# Mutations in a nanobody against 5-carboxymethyl-2-hydroxymuconate isomerase

The target is 5-carboxymethyl-2-hydroxymuconate isomerase from Alphaproteobacteria: MPQADLYVTADQNIPGAEMLAAIEDVIAGFDSGAGACKGRLHVIEVYHHSHVLLRLSMLPKDYRDGDYAKELGKRLAEAIRPCGVSPCAMGVNITFDLVNYTSTPL

The starting nanobody, numbered sequentially rather than by an antibody scheme: QWQLVESGGGLVQAGGSLRLSCTASGFTFVNYTFGWYRQTAGNEREWVAFIFIDMFALYADSVKGRFTISRDNAKNTVYLQMNSLKPEDTAVYYCAADEPVSDKDSWGQGTPVTVSS

Predicted structure:
């Protein structure tokens, strides 16, 4: 049940749905216990520096430690490729805080 | 229909080695990540090691440098090589698999390990 929020400054082009699918594939290919990731793209109109930020919230598990986050973050950063103004910073922030999450099909 | 069977536990002196095995049946082994856990009486299960689909491995701090997890996809088997064993490693050792369809791990029955001083 990972939640992925991809923030992209407006001077960058990212094929949104394809990039979100790639993020989900990296997570599922890395950790079979992650389940279905839900991702969304946010285009940022007001910013000082061109950048891309992925914020990923995951359920805590004992094996999901700092070494886990470093490796998954590296794989995610390699998969995310914006096209646009250079230079452009890329960051991945993974947290294990998805403990009070309610999901209901509509 | 899923089964995980641990083996290889026993009694060993401090400084010794053991190799635990976990054989899986009833599912497509190559699609899952596997972990080793251990439990002492009166305590919750403690994570020990985890191995991912692409053979990337993670270890609890207490076992780093002494334990090695590996997998043999042809034999549907996960191994835990335990070296430089300490009395603190005494526990019942369990393997588990994470399922993409279920939020619950699949557990084996456990194999006891006793490390004498």
């Amino acid at each position: 049940m990972p939640q992925a929020d991809l923030y992209v400054t407006a001077d960058q082009n990212i094929p949104g749905a394809e990039m979100l699918a790639a993020i989900e594939d990296v997570i599922a290919g890395f950790d079979s216990g992650a389940g279905a990731c839900k991702g969304r793209l946010h285009v940022i109109e007001v910013y000082h520096h061109s950048h891309v930020l992925l914020r990923l919230s995951m359920l805590p598990k004992d094996y999901r430690d700092g070494d886990y986050a470093k490796e998954l973050g590296k794989r995610l950063a390699e998969a995310i490729r914006p096209c646009g103004v250079s230079p452009c910073a890329m960051g991945v922030n993974i947290t294990f805080d998805l403990v009070n999450y309610t999901s209901t099909p509509l | 229909q899923w089964q995980l069977v641990e083996s290889g536990g026993g009694l060993v002196q401090a400084g010794g080695s053991l190799r635990l095995s976990c054989t899986a049946s009833g599912f497509t082994f190559v699609n899952y990540t596997f972990g080793w856990y251990r439990q002492t009486a009166g305590n919750e299960r403690e994570w020990v090691a985890f191995i991912f689909i692409d053979m990337f491995a993670l270890y609890a701090d207490s076992v780093k440098g002494r334990f090695t997890i590996s997998r043999d996809n042809a034999k549907n088997t996960v191994y835990l090589q335990m070296n430089s064993l300490k009395p603190e490693d005494t526990a019942v050792y369990y393997c588990a698999a994470d399922e993409p369809v279920s939020d619950k791990d699949s557990w084996g029955q456990g194999t006891p390990v006793t490390v004498s001083s």

All structures and binding outcomes here are computed predictions, not measurements.

## Step 1: P100G

The P100G variant looks like neither a better nor a worse predicted binder than the starting design, which remains the running best. Pro100, in the binder's CDR3, only grazes target Ser32 and Gly35, and glycine makes no lasting contact. A close approach between the like charges of binder Asp98 and target Asp31 also disappears, with no net benefit.

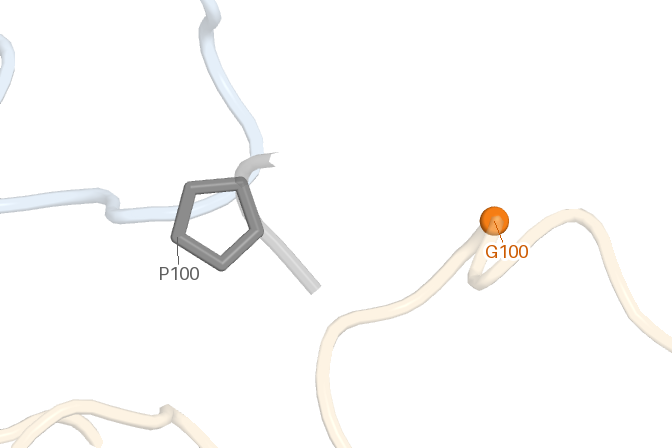
P100G, with the old residue in gray overlaid on the new pose in orange; target residues, blue in close-ups, are too distant to appear. Only one of the repeated predictions is pictured each time, with dashes for its possible hydrogen bonds; a bond that most other predictions lack is treated as absent in the text.

## Step 2: L58Y

With L58Y, predicted binding suffers. Leu58, in the binder's CDR2, rests against Asp67 and Tyr68 on a target helix. The tyrosine variant cannot be placed reliably, so poor accommodation of its larger ring is only an inference.

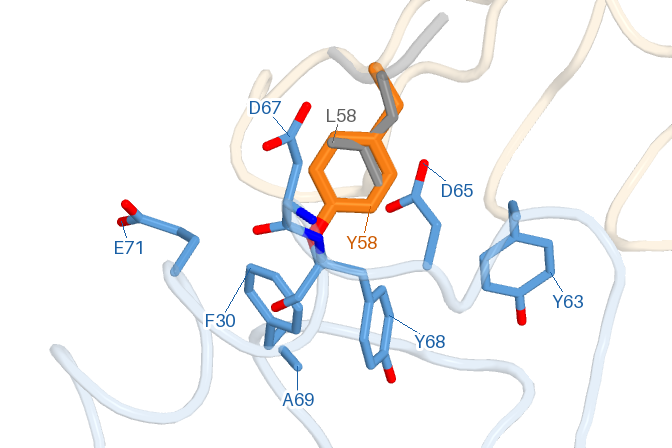
L58Y amid target residues including Tyr63, Asp67 and Tyr68.

## Step 3: D98S

D98S is predicted to strengthen binding to the target and joins the running best. In CDR3, Asp98 forms a salt bridge with target Lys61 and touches Gly33, but sits near the negative Asp31. Serine keeps the backbone hydrogen bond to target Ser32 and the hydrogen bond to Tyr63. Relief from charge repulsion plausibly outweighs the lost salt bridge and packing.

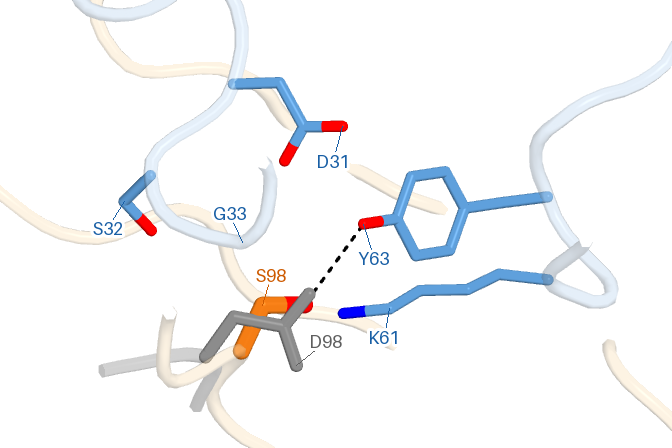
D98S with target Asp31, Ser32, Gly33, Lys61 and Tyr63.

## Step 4: L58F

The L58F variant is modelled as a far worse binder than the running best. Leucine's fit against target Asp67 and Tyr68 gives way to an uncertain binding position. Phenylalanine lacks tyrosine's hydroxyl, so the bulky ring they share is the likelier problem.

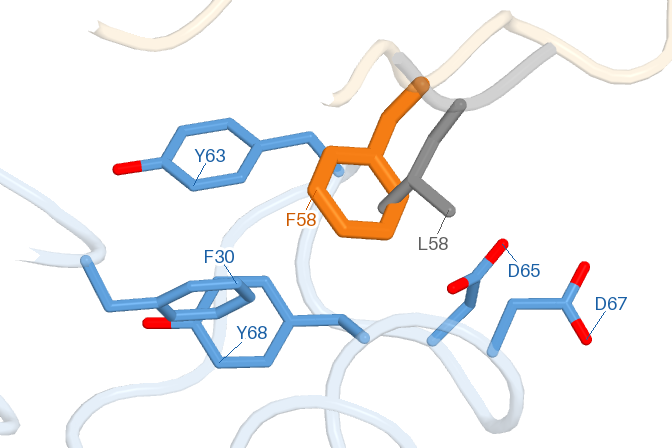
L58F with target Phe30, Tyr63, Asp65, Asp67 and Tyr68.

## Step 5: F52Y

With F52Y, computed binding suffers severely. Phe52 of CDR2 nestles against the target's aromatic Phe30 and Tyr68, whereas the variant yields no dependable arrangement. The added hydroxyl may find neither room nor a hydrogen-bond partner among these rings.

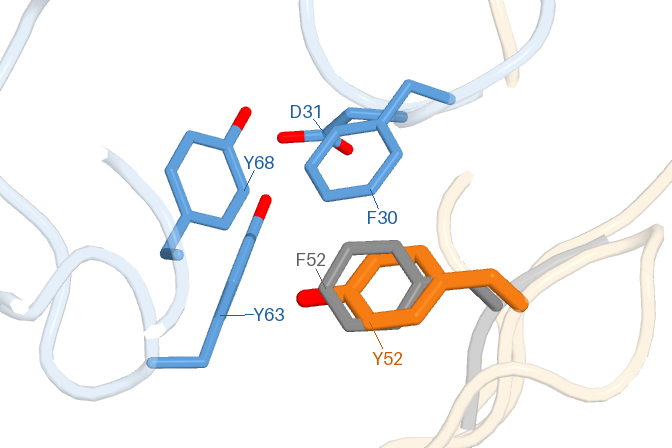
F52Y with target Phe30, Asp31, Tyr63 and Tyr68.

## Step 6: Y32E

Y32E weakens predicted binding to the target. Tyrosine and glutamate both merely brush target Ser32 from this CDR1 position, but binder Ser98 loses its backbone hydrogen bond to that serine. The tyrosine may therefore act indirectly, by supporting the neighboring binding loops.

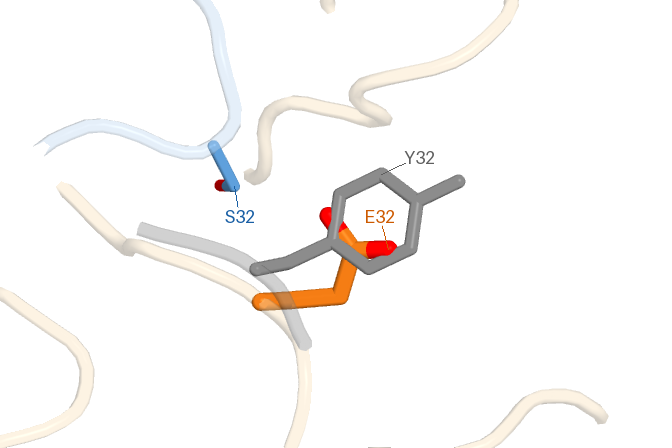
Y32E beside target Ser32.

## Step 7: F56R

The F56R variant looks like a much worse binder than the running best in the prediction. Phe56 of CDR2 lies against target Glu71. Arginine could in principle pair with that glutamate, yet no trustworthy complex emerges, suggesting that a broad nonpolar face matters more here than an opposite charge.

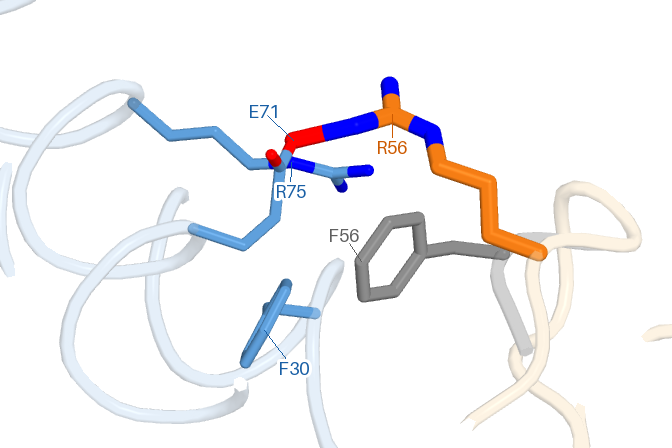
F56R with target Phe30, Glu71 and Arg75.

## Step 8: V101N

With V101N, predicted binding improves greatly, and the mutation is carried forward alongside D98S. Val101 of CDR3 has no persistent target contact, and asparagine only skims target Met1. The gains appear in CDR1: binder Tyr32 settles against target Ser32, while binder Thr33 adds hydrogen bonds to target Asp31 and the Ser32 backbone. Asparagine may favor a CDR3 shape that lets CDR1 seat more closely.

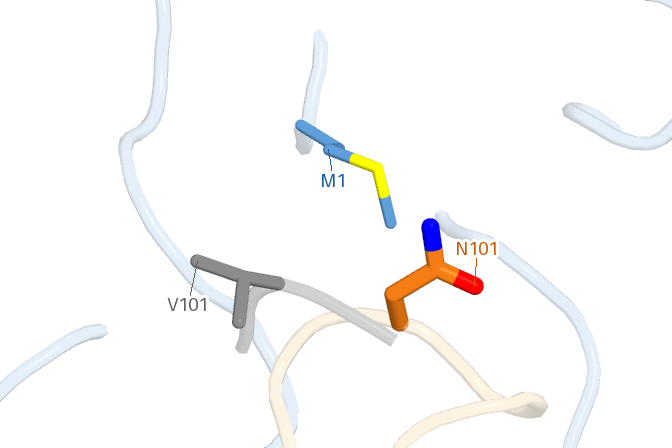
V101N near target Met1, with the old binder overlaid on the new pose.

## Step 9: L58I

L58I is expected to weaken binding to the target. Isoleucine retains leucine's contacts with target Asp67 and Tyr68 and adds Tyr63, while the binder's framework Trp47 reaches target Asp65. These added contacts do not explain the decline, though all the replacements tried here suggest a preference for leucine's particular shape.

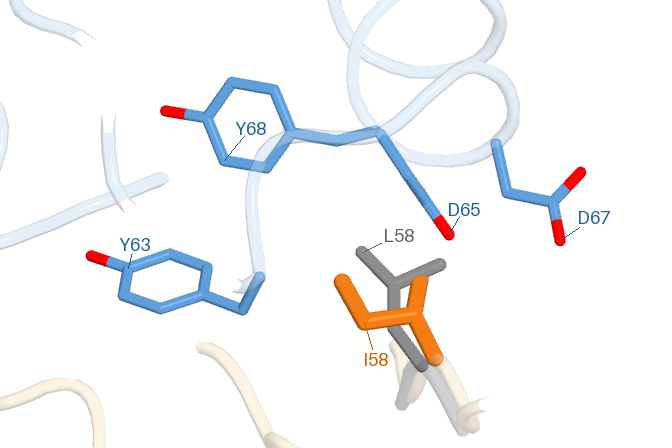
L58I with target Tyr63, Asp65, Asp67 and Tyr68.

## Step 10: I53T

The I53T variant is predicted to be a worse binder than the running best. Ile53 of CDR2 covers the target from Gly29 through Ser32, and its backbone hydrogen-bonds to that of Phe30. Threonine trades all this for a hydrogen bond to the Gly29 backbone, and binder Tyr32 loses its packing against target Ser32. The polar contact seems a poor substitute for nonpolar coverage.

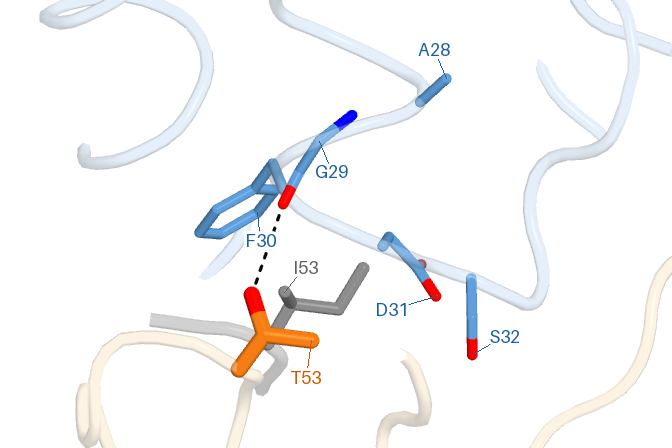
I53T along the target segment from Ala28 to Ser32.

## Step 11: P100W

With P100W, modelled binding suffers heavily. In the running best, binder Pro100 now leans on target Gly35, whereas tryptophan only grazes target Ser32. The CDR1 contacts that arrived with V101N also vanish. Since glycine was tolerated, albeit before the accepted mutations, excess bulk is a likelier cause than the loss of proline alone.

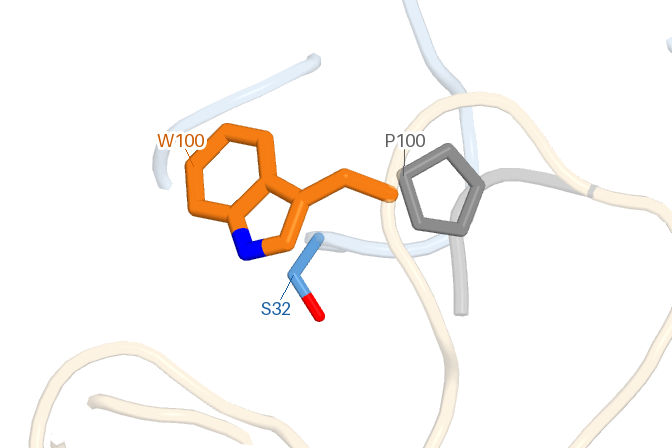
P100W near target Ser32, with the old binder overlaid on the new pose.

## Step 12: I53M

I53M leaves predicted binding essentially unchanged, and the running best keeps isoleucine. Methionine covers the same target stretch, Gly29 through Ser32, although the backbone hydrogen bond with Phe30 is absent. Taken with the threonine result, this suggests that nonpolar packing is the main requirement here.

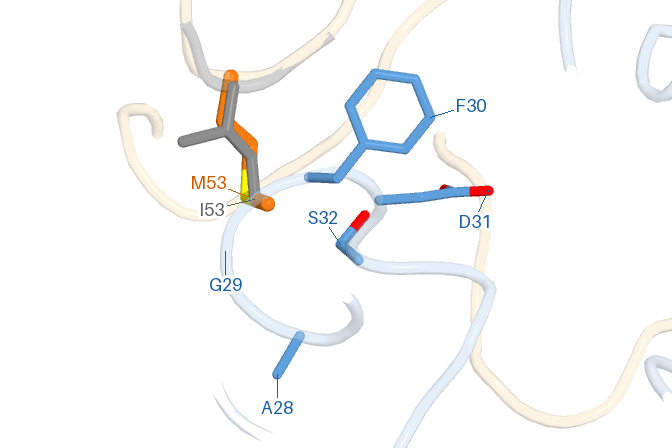
I53M along the target segment from Ala28 to Ser32.

## Step 13: Y32T

The Y32T variant is computed to be a far worse binder than the running best. Binder Tyr32 now sits against target Ser32, which threonine scarcely reaches. Hydrogen bonds also disappear between binder Thr33 and target Asp31, binder Trp47 and the target Asp62 backbone, and the backbones of binder Ile53 and target Phe30. As with Y32E, removing the ring appears to unsettle its surroundings.

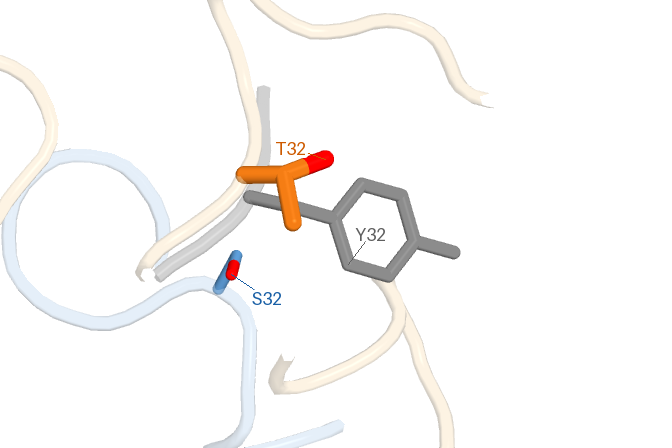
Y32T beside target Ser32.

## Step 14: S98R

With S98R, predicted binding falls sharply. Binder Ser98 at this point hydrogen-bonds to target Lys61 and Tyr63, rests against Tyr63, and holds target Ser32 through its backbone. The arginine variant has no well-defined placement. Its long, positive side chain may crowd the site and repel Lys61, so a small neutral residue seems preferable to either charge.

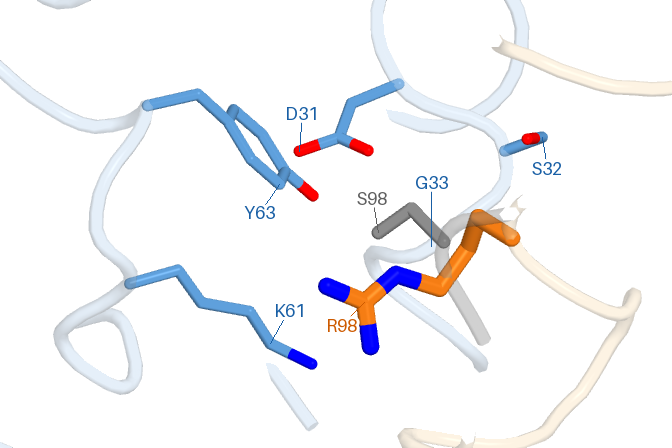
S98R with target Asp31, Ser32, Gly33, Lys61 and Tyr63.

## Step 15: F50V

F50V strengthens modelled binding to the target and enters the running best. Both side chains meet target Tyr63 from CDR2. With valine, binder Pro100 gains contact with target Ala34, while binder Trp47 loses its hydrogen bond to the target Asp62 backbone and binder Asp105 its salt bridge with target Lys61. The smaller residue may let the surfaces settle differently, but this mixed exchange does not clearly explain the gain.

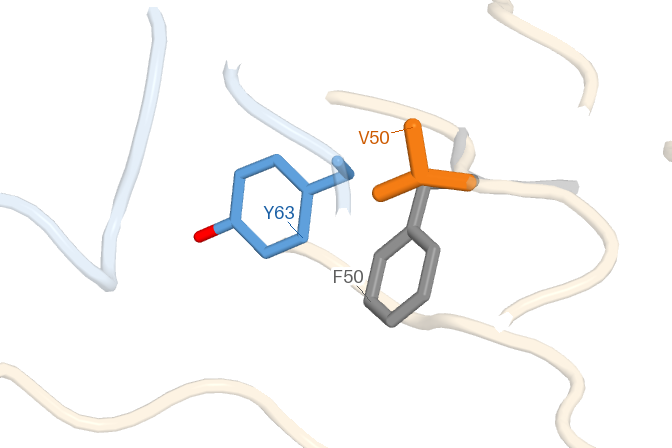
F50V beside target Tyr63.

## Step 16: T33M

The T33M variant looks like a far worse predicted binder than the running best. Methionine in CDR1 touches target Asp31 and Tyr63 and retains the bond from its own backbone to Ser32, but forfeits threonine's hydrogen bonds to Asp31 and the Ser32 backbone. Binder Tyr32 loses its packing against target Ser32, and binder Ile53 loses its contact with target Gly29 and its backbone bond with Phe30. Threonine's compact, hydroxyl-bearing side chain probably anchors this region.

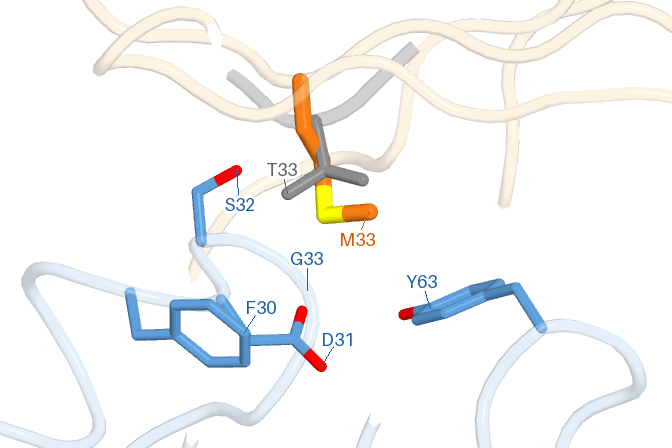
T33M with target Phe30, Asp31, Ser32, Gly33 and Tyr63.

## The design with F50V, D98S and V101N

The best design overall carries F50V, D98S and V101N. Its interface is modelled with confidence, and it is predicted to bind far better than the start.

Its sequence is: QWQLVESGGGLVQAGGSLRLSCTASGFTFVNYTFGWYRQTAGNEREWVAVIFIDMFALYADSVKGRFTISRDNAKNTVYLQMNSLKPEDTAVYYCAASEPNSDKDSWGQGTPVTVSS

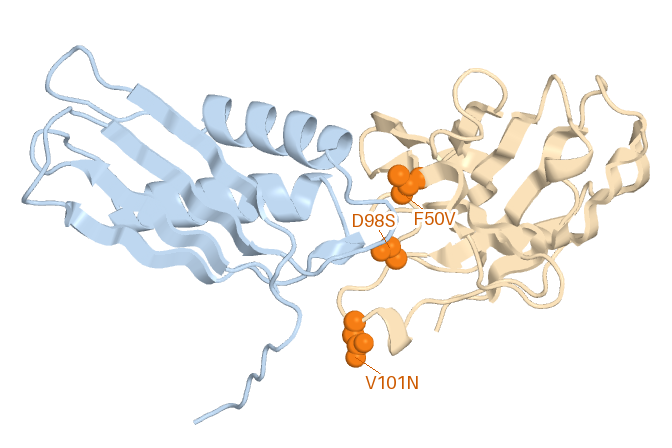
The whole final complex, with the target in pale blue, the binder in pale orange and the side chains changed by F50V, D98S and V101N as orange spheres.

## What the target wants from a binder

Around target Asp31, Ser32, Lys61 and Tyr63, the predictions favor small, neutral hydrogen-bonding side chains, supplied by binder Thr33 and Ser98 and apparently supported by the ring of Tyr32. They also favor asparagine at binder position 101, whose benefit seems indirect, and modest size at 100, where proline meets target Ala34 and Gly35.

In CDR2, they favor nonpolar side chains of particular shapes. Phenylalanines at 52 and 56 meet target Phe30, with the former also on Tyr68 and the latter on Glu71. Isoleucine or methionine at 53 covers target Gly29 through Ser32, leucine at 58 fits target Asp67 and Tyr68, and valine at 50 is preferred to phenylalanine against target Tyr63. Further modelled contacts, untested by mutation, join binder Trp47 to target Asp62 and Tyr63 and the binder Glu99 backbone to target Lys61, with salt bridges from binder Asp54 and Lys64 to target Arg75 and Asp67, respectively.

On the binder, the predictions argue against a charge at 98, arginine at 56, polar replacements at 52 and 53, rings or beta branching at 58, methionine at 33, tryptophan at 100 and removal of the ring at 32.